# Designing a minibinder for a Rhodocyclales type VI secretion system protein

The target is a type VI secretion system protein from Rhodocyclales.

Target sequence: MNGRVRVFLLWASLALLGGCGTVDAVKGLLGFGPPHAALRTLRVSADAGANQGSATLLDVVAIHDAAALAKLPGTGPEWFRQRAALQKALATGIEVTSLQVPAAYPAFEVDLPAGTRKAVAVIAFANYVNEAGWPAITLTPYKHAALRLQPDGIAVSGH

Starting binder: MENLSESVFSEKYNGVPMQLRERDGKYHVKLYLLNKKGIVELEAEFDSMEEVKEWLEEVRRQI

Here is the predicted structure of the unmutated complex.
């Protein structure tokens, strides 16, 4: 076998992989389907001075398709400003669990929708008093996630 | 659809974590009450936000 034949077979193999599908397409053929969130449990707690003593609005959004995910805003303030319109526009593509969390409260477990295990992503939005530029909180990769509300932010942990 | 969480959360109930979810015209609400034994969950389901608000006021009067 000379070097020309090996190079041709390598290029043909790469073309087949690159031309026919991505890792997601291969997973579909093996019965995995599109990737989905790992999230099974979510616990929330609030420190004594959380959100400067104010109750915090916290929305946990289960997203069921990539088109809906692409339309979500990147910050808590933008989410809460647009939420009514987005829920109407994206009705079947998202499922929202709305929380109000007072400061100084021990951990409790959020009641996640049954469909959360089939979501392509799970994102939390919070409406802090100090709201400039608060990012969306990505929960998608955690199996067991915890949110600890702190005075000026939210600590995310999990495994 | 109205901004359900903002209208419920801002005016009549505090001090206890609350969860609200709307699906198919049903409103599922849950409260996380703290007592000596830990957190006790109260939940109810209603056909309207008016009923949710009435329930929250009744619970508030009892605690």
């Amino acid at each position: 076998m000379n070097g020309r034949v090996r190079v041709f077979l390598l290029w043909a193999s790469l073309a087949l992989l690159g031309g026919c599908g991505t890792v997601d397409a291969v997973k579909g053929l093996l019965g995995f389907g599109p990737p989905h969130a790992a999230l099974r449990t979510l616990r929330v707690s609030a420190d004594a001075g959380a959100n400067q003593g104010s109750a915090t609005l916290l929305d946990v959004v289960a997203i069921h398709d990539a088109a809906a995910l692409a339309k979500l805003p990147g910050t808590g303030p933008e989410w809460f400003r647009q939420r009514a319109a987005l829920q109407k526009a994206l009705a079947t593509g998202i499922e929202v669990t709305s929380l109000q969390v007072p400061a100084a409260y021990p951990a409790f477990e959020v009641d996640l929708p049954a469909g959360t295990r089939k979501a392509v992503a799970v994102i939390a939005f919070a409406n802090y008093v100090n709201e400039a530029g608060w990012p969306a909180i990505t929960l998608t990769p955690y199996k067991h996630a915890a949110l600890r509300l702190q005075p000026d932010g939210i600590a995310v942990s999990g495994h | 659809m109205e901004n359900l969480s903002e209208s419920v959360f801002s005016e009549k109930y505090n001090g206890v974590p609350m969860q609200l979810r709307e699906r198919d015209g049903k409103y599922h609400v849950k409260l996380y009450l703290l007592n000596k034994k830990g957190i006790v969950e109260l939940e109810a389901e209603f056909d309207s936000m008016e009923e949710v608000k009435e329930w929250l006021e009744e619970v508030r009067r009892q605690i």

All structures and binding effects described here are computed; none is measured.

## The first helix and the central strands

Round 1 makes the binder substitutions Ser5Glu, Tyr13Leu and His28Arg. Ser5 hydrogen-bonds to target Arg83, the Tyr13 backbone bonds to target Gln100, and His28 grazes target Asp111. Predicted binding is greatly reduced. No reliable complex emerges, so the cause is unclear.

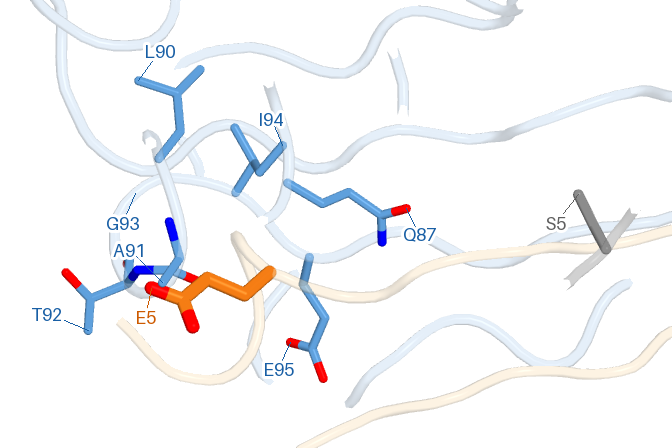
Ser5Glu, overlaid on the earlier pose near target Gln87, Leu90 and Glu95, with the old side chain gray, the new one orange and target residues blue. These views use one predicted model apiece and draw its polar contacts as dashes; the description keeps to bonds found in a majority of the models.

Round 2 combines Phe9Val, Arg21Lys, Lys30Gln and Tyr32Lys. Phe9 rests on target Leu57, Leu99 and Gln100, Arg21 and Lys30 form salt bridges with target Asp111, and Tyr32 lies against target Phe108. Predicted affinity decreases sharply. The binder's placement becomes uncertain, plausibly because aromatic packing and charge pairing are disturbed together.

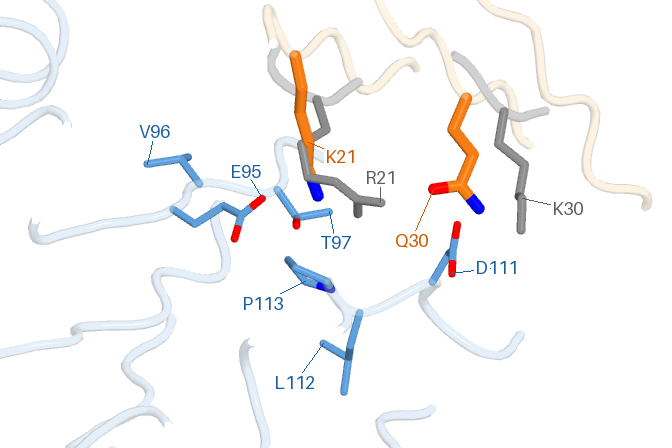
Arg21Lys and Lys30Gln, overlaid on the earlier pose beside target Thr97 and Asp111.

Round 3 tests Ser5Ala, Asn14Ser and Tyr32Phe. Ser5 bonds to target Arg83 and Asn14 brushes target Gln100, while Tyr32 meets target Phe108 and bonds to the target's Glu109 backbone. Predicted binding is improved, and this becomes the parent sequence. Phe32 keeps the packing and a backbone bond to target Tyr105. The bonds to Arg83 and Glu109 disappear and so seem dispensable, but the contacts do not explain the gain.

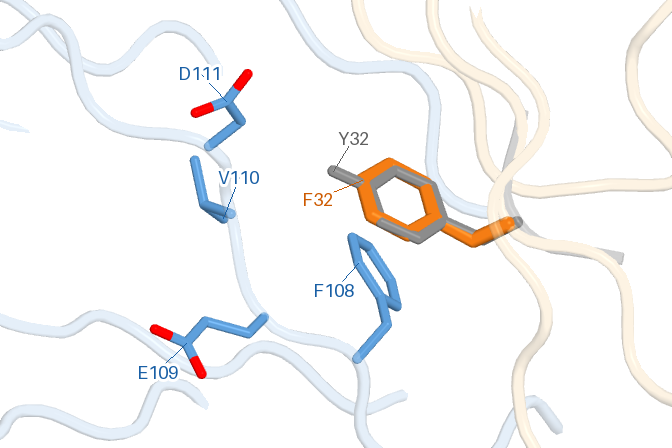
Tyr32Phe beside target Phe108 and Glu109.

Round 4 introduces Phe9Tyr, Gln19Asn and Leu33Phe. Phe9 covers target Leu57 and Leu99, Gln19 bonds to the target's Asp111 backbone, and Leu33 skims target Tyr105. The predicted effect is strongly negative, with no dependable pose. A hydroxyl may suit the leucine patch poorly, or the shorter asparagine may fall short of its partner.

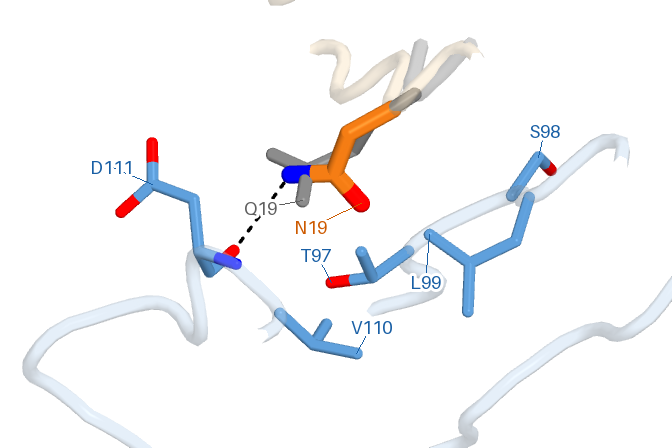
Gln19Asn near target Thr97, Leu99 and Asp111.

## The aromatic loop and the region around target Asp111

Round 5 brings Asn3Val, Ala5Gly and Phe32His. Asn3 now has no stable partner, Ala5 grazes target Arg83, and Phe32 sits on target Phe108. Predicted affinity decreases greatly. His32 keeps the same contacts, but binder Arg21 loses its hydrogen bond to target Thr97. A polar ring may be a poorer partner for Phe108, and glycine may loosen the helix.

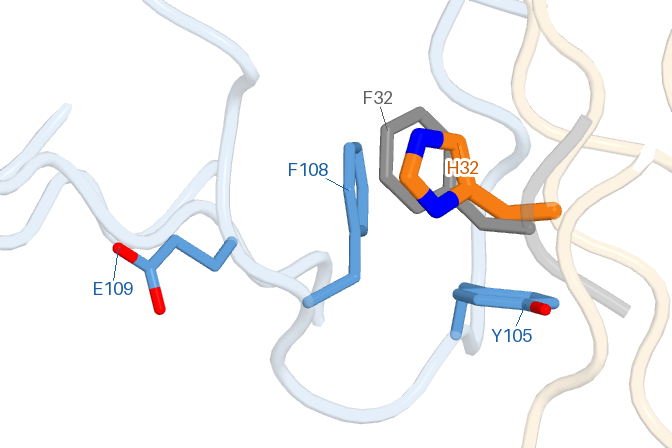
Phe32His beside target Tyr105 and Phe108.

Round 6 makes Asn3Lys, Val16Leu and Arg21Phe. Asn3 is free and Val16 lightly touches target Pro102 and Tyr105, whereas Arg21 bonds to target Thr97 and Asp111. Predicted binding is much reduced. The binder shifts, and although the Leu16 backbone bonds to target Gln100, Phe21 makes only glancing contact. Losing arginine's charge and hydrogen-bond donors is a likely cause.

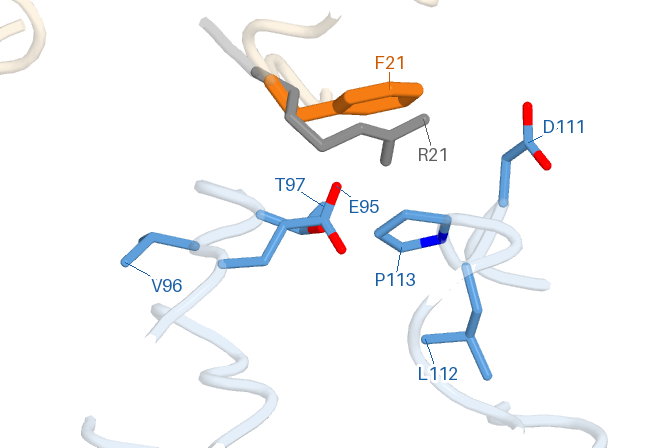
Arg21Phe near target Thr97, Asp111 and Pro113.

Round 7 joins Asn3Arg, Phe32Leu, Leu33Val and Glu41Lys. Asn3 has no partner, Phe32 contacts target Phe108, and Leu33 and Glu41 skim target Tyr105 and Glu109, respectively. The predicted effect is strongly negative. No trustworthy pose remains to interpret, though the missing ring may matter.

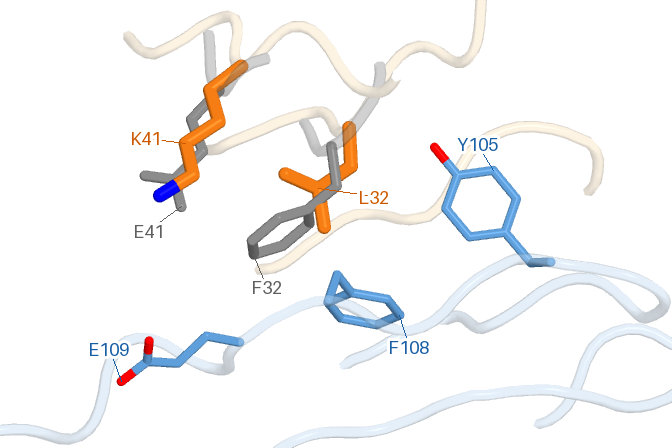
Phe32Leu and Glu41Lys near target Phe108 and Glu109.

Round 8 pairs Asn3Arg with Arg21Met and Leu34Arg. Asn3 is unengaged, Arg21 pairs with target Asp111, and Leu34 rests on target Tyr105 and Pro106. Predicted affinity decreases steeply. Met21 packs against target Thr97, Asp111 and Pro113 without polar bonds, and Arg34 lacks its predecessor's backbone bond to Tyr105. Filling the space is apparently not enough.

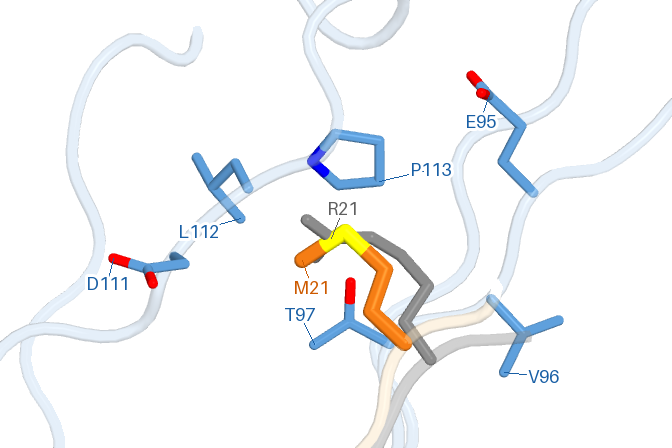
Arg21Met beside target Thr97, Asp111 and Pro113.

Round 9 tries Glu6Asp, Gly15Pro and Phe32Pro. Glu6 and Gly15 brush target Arg83 and Pro102, respectively, and Phe32 lies on target Phe108. Predicted binding is greatly reduced. Pro15 packs on target Ala55 and Pro102, and Pro32 still meets Phe108, but binder Gln19 moves from target Thr97 and Asp111 toward Glu109 and Val110. Proline lacks a backbone NH and may distort the strand at position 32.

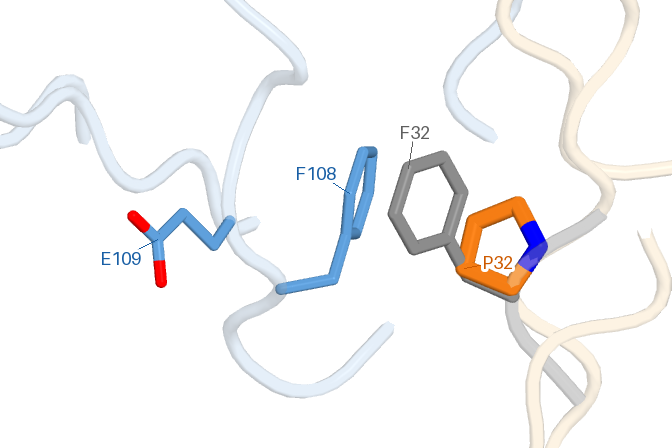
Phe32Pro beside target Phe108 and Glu109.

Round 10 tests Met1Glu, Glu6Asp and Ile39Gly. Met1 is free, Glu6 grazes target Arg83, and Ile39 packs against target Tyr105 and Phe108. The predicted effect is negative. Asp6 gains a salt bridge with Arg83, but Gly39 loses contact and binder Lys30 loses its salt bridge with target Asp111. Uncovering the target's aromatic rings probably contributes.

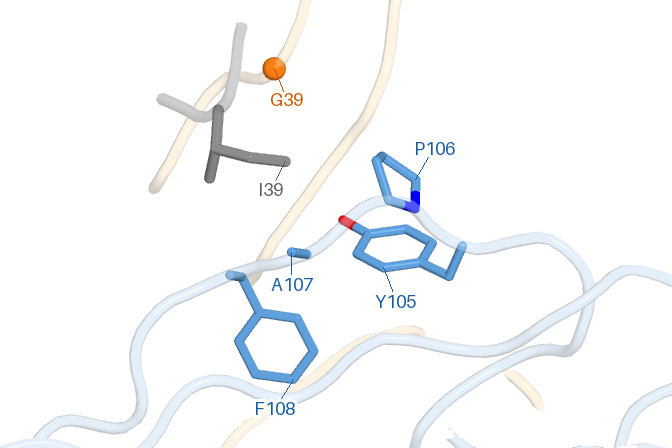
Ile39Gly near target Tyr105 and Phe108.

Round 11 combines Asn3Asp, Phe32Met and Leu33Ile. Asn3 lacks a partner, Phe32 meets target Phe108, and Leu33 skims target Tyr105. Predicted affinity decreases greatly. Asp3 adds a salt bridge with target Arg83 and the other contacts persist, so they offer no explanation. Flexible methionine may fit less well than a flat ring.

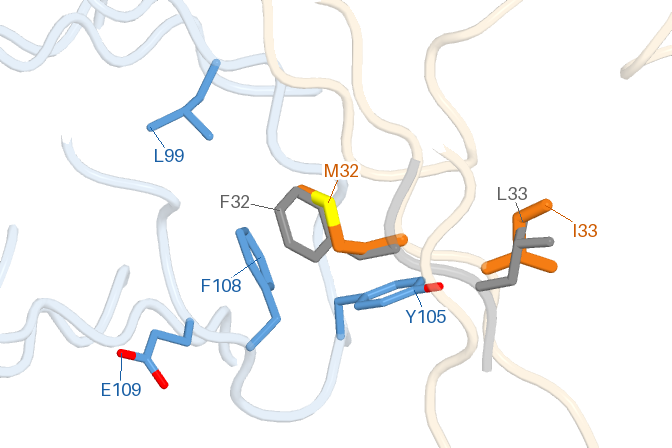
Phe32Met and Leu33Ile near target Tyr105 and Phe108.

Round 12 introduces Gly15Tyr, Arg21Leu and Ile39His. Gly15 brushes target Pro102, Arg21 bonds to target Thr97 and Asp111, and Ile39 covers target Tyr105 and Phe108. Predicted binding is sharply reduced. Leu21 packs only on target Glu95, and His39 retains only Phe108. The lost polar bonds and hydrophobic cover could both be responsible.

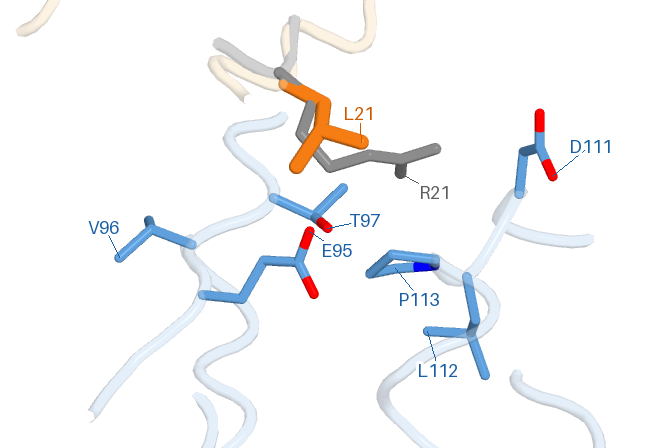
Arg21Leu near target Glu95, Thr97 and Asp111.

## The binder's N-terminus and the strand edge at target Gln100

Round 13 makes Asn3His, Leu4Pro and Met18Ile. Neither Asn3 nor Leu4 has a lasting target contact, and Met18 pairs backbone to backbone with target Gln100. Predicted affinity increases, and the variant becomes the parent sequence. His3 packs on target Arg83 and Ala84 and hydrogen-bonds to target Gln87, while Ile18 preserves the pairing. The new helix contact may help, as may proline's suitability for starting a helix and isoleucine's preference for strands.

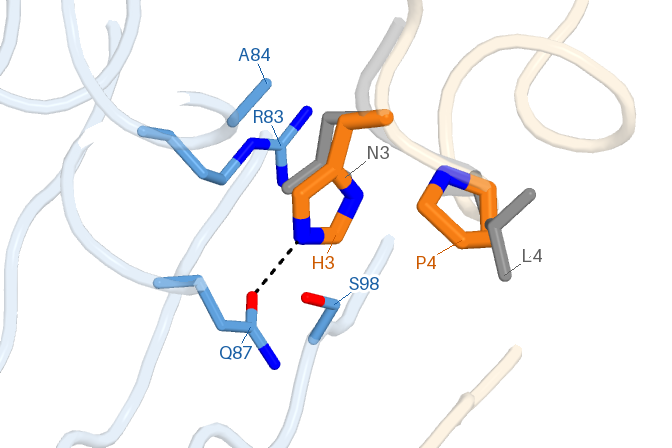
Asn3His and Leu4Pro near target Arg83, Ala84 and Gln87.

Round 14 tries Ser14Ala, Gly15Val and Ile18Glu. Ser14 and Gly15 lightly touch target Pro102, and the Ile18 backbone pairs with target Gln100. The predicted effect is strongly negative, and the pose is unresolved. Branched valine may strain the loop, or glutamate may support the strand less well.

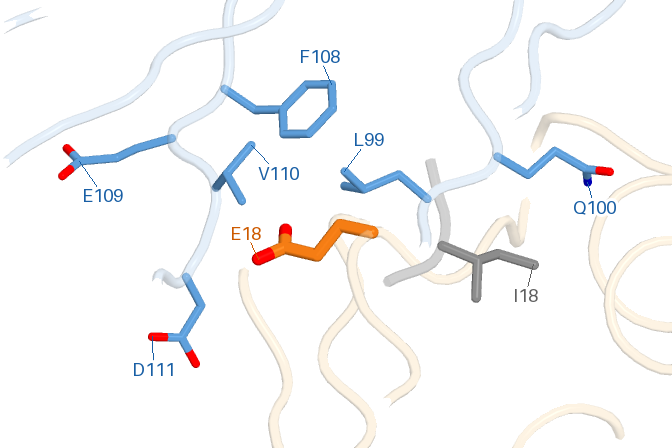
Ile18Glu, overlaid on the earlier pose near target Leu99 and Gln100.

Round 15 brings Phe9Ser, Val16Leu and Gln19Trp. Phe9 covers target Leu57 and Leu99, Val16 grazes target Tyr105, and Gln19 lies across target Thr97, Leu99 and Asp111. Predicted binding is greatly reduced, with no convincing complex. Serine probably leaves the leucines uncovered, while tryptophan may crowd the site.

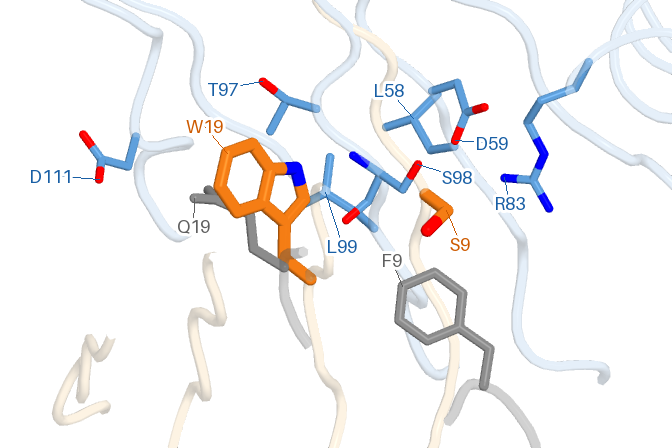
Gln19Trp and Phe9Ser, overlaid on the earlier pose near target Thr97, Leu99 and Asp111.

Round 16 tests Ser14Leu, Val16Ala, Leu20Tyr and Phe32Asn. Ser14 and Val16 brush target Pro102, the Leu20 backbone pairs with target Ser98, and Phe32 meets target Phe108. Predicted affinity decreases sharply. Tyr20 adds packing on Ser98 and Asn32 still reaches Phe108, but binder Gln19 moves as in round 9. Both rounds put a small residue at position 32, suggesting that its bulk helps hold the arrangement.

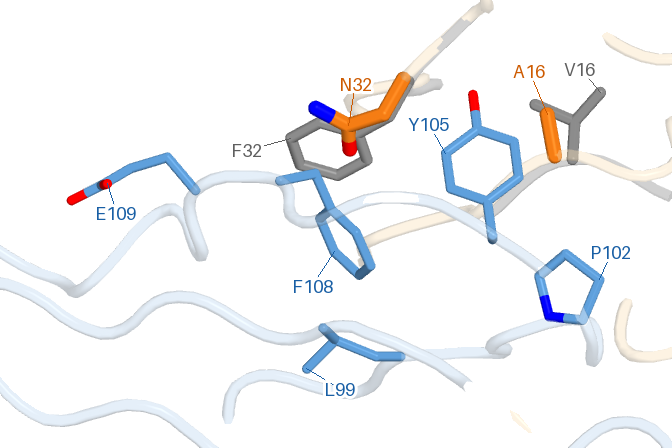
Phe32Asn and Val16Ala near target Pro102, Tyr105 and Phe108.

Round 17 combines Lys12Ile, Tyr13Lys, Gly15Pro and Leu31Tyr. Lys12 and Leu31 have no stable target partners, the Tyr13 backbone bonds to target Gln100, and Gly15 skims target Pro102. Predicted binding is improved, giving a new parent sequence. Lys13 gives up its bond, but the backbones of binder Phe9, Ile12 and Ser14 now bond to Gln100, and binder Val16 packs on target Tyr105. The loop seems to fit better, though no single substitution can be credited. Gly15Pro also appeared in round 9, so it probably does not explain that loss alone.

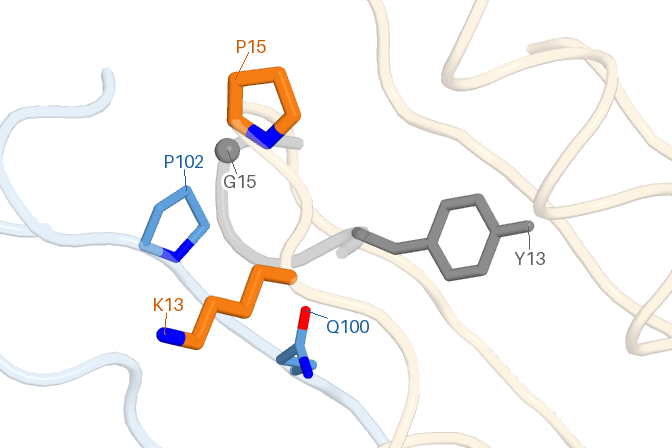
Gly15Pro and Tyr13Lys near target Gln100 and Pro102.

Round 18 makes Glu6Tyr, Ile12Asn and Leu20Thr. Glu6 grazes target Arg83, while the Ile12 and Leu20 backbones bond to target Gln100 and Ser98, respectively. The predicted effect is strongly negative. Tyr6 packs on target Leu57 and Phe80, and Thr20 keeps its pairing. However, Asn12 loses its bond and binder His3 lets go of target Arg83 and Gln87, losses that seemingly outweigh the added packing.

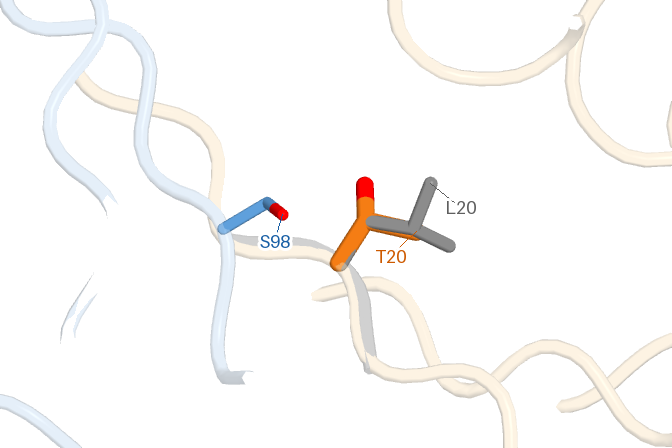
Leu20Thr beside target Ser98.

## The whole interface

The best design comes from round 17 and carries the substitutions of rounds 3, 13 and 17. Its complex is modelled with confidence, and its predicted binding is greatly improved over the start.

Final binder: MEHPAESVFSEIKSPVPIQLRERDGKYHVKYFLLNKKGIVELEAEFDSMEEVKEWLEEVRRQI

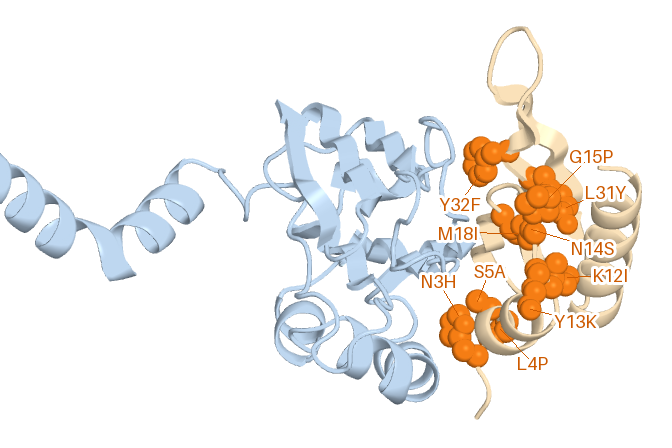
The final complex, with the target pale blue, the binder pale orange and side chains that differ from the start as orange spheres.

Every round changes several residues, so preferences at single positions are inferences. The predictions favor a binder strand whose backbone, at positions 18 and 20, pairs with target Gln100 and Ser98, preceded by a loop that also bonds to Gln100. They favor phenylalanine at binder position 9 over target Leu57 and Leu99. Hydrophobic binder side chains, namely Pro17, Phe32, Leu34 and Ile39, suit the target loop from Pro102 to Phe108.

Near target Glu95, Thr97 and Asp111, the predictions favor long polar or basic side chains: binder Gln19, Arg21, Arg23 and Lys30. Histidine at binder position 3 suits the target helix around Arg83 and Gln87.

The predictions disfavor designs that replace binder Phe9, Gln19 or Arg21, put anything tested other than phenylalanine or tyrosine at position 32, or remove the hydrophobic bulk at position 39. An added salt bridge to target Arg83 is not expected to make up for losses in the central interface.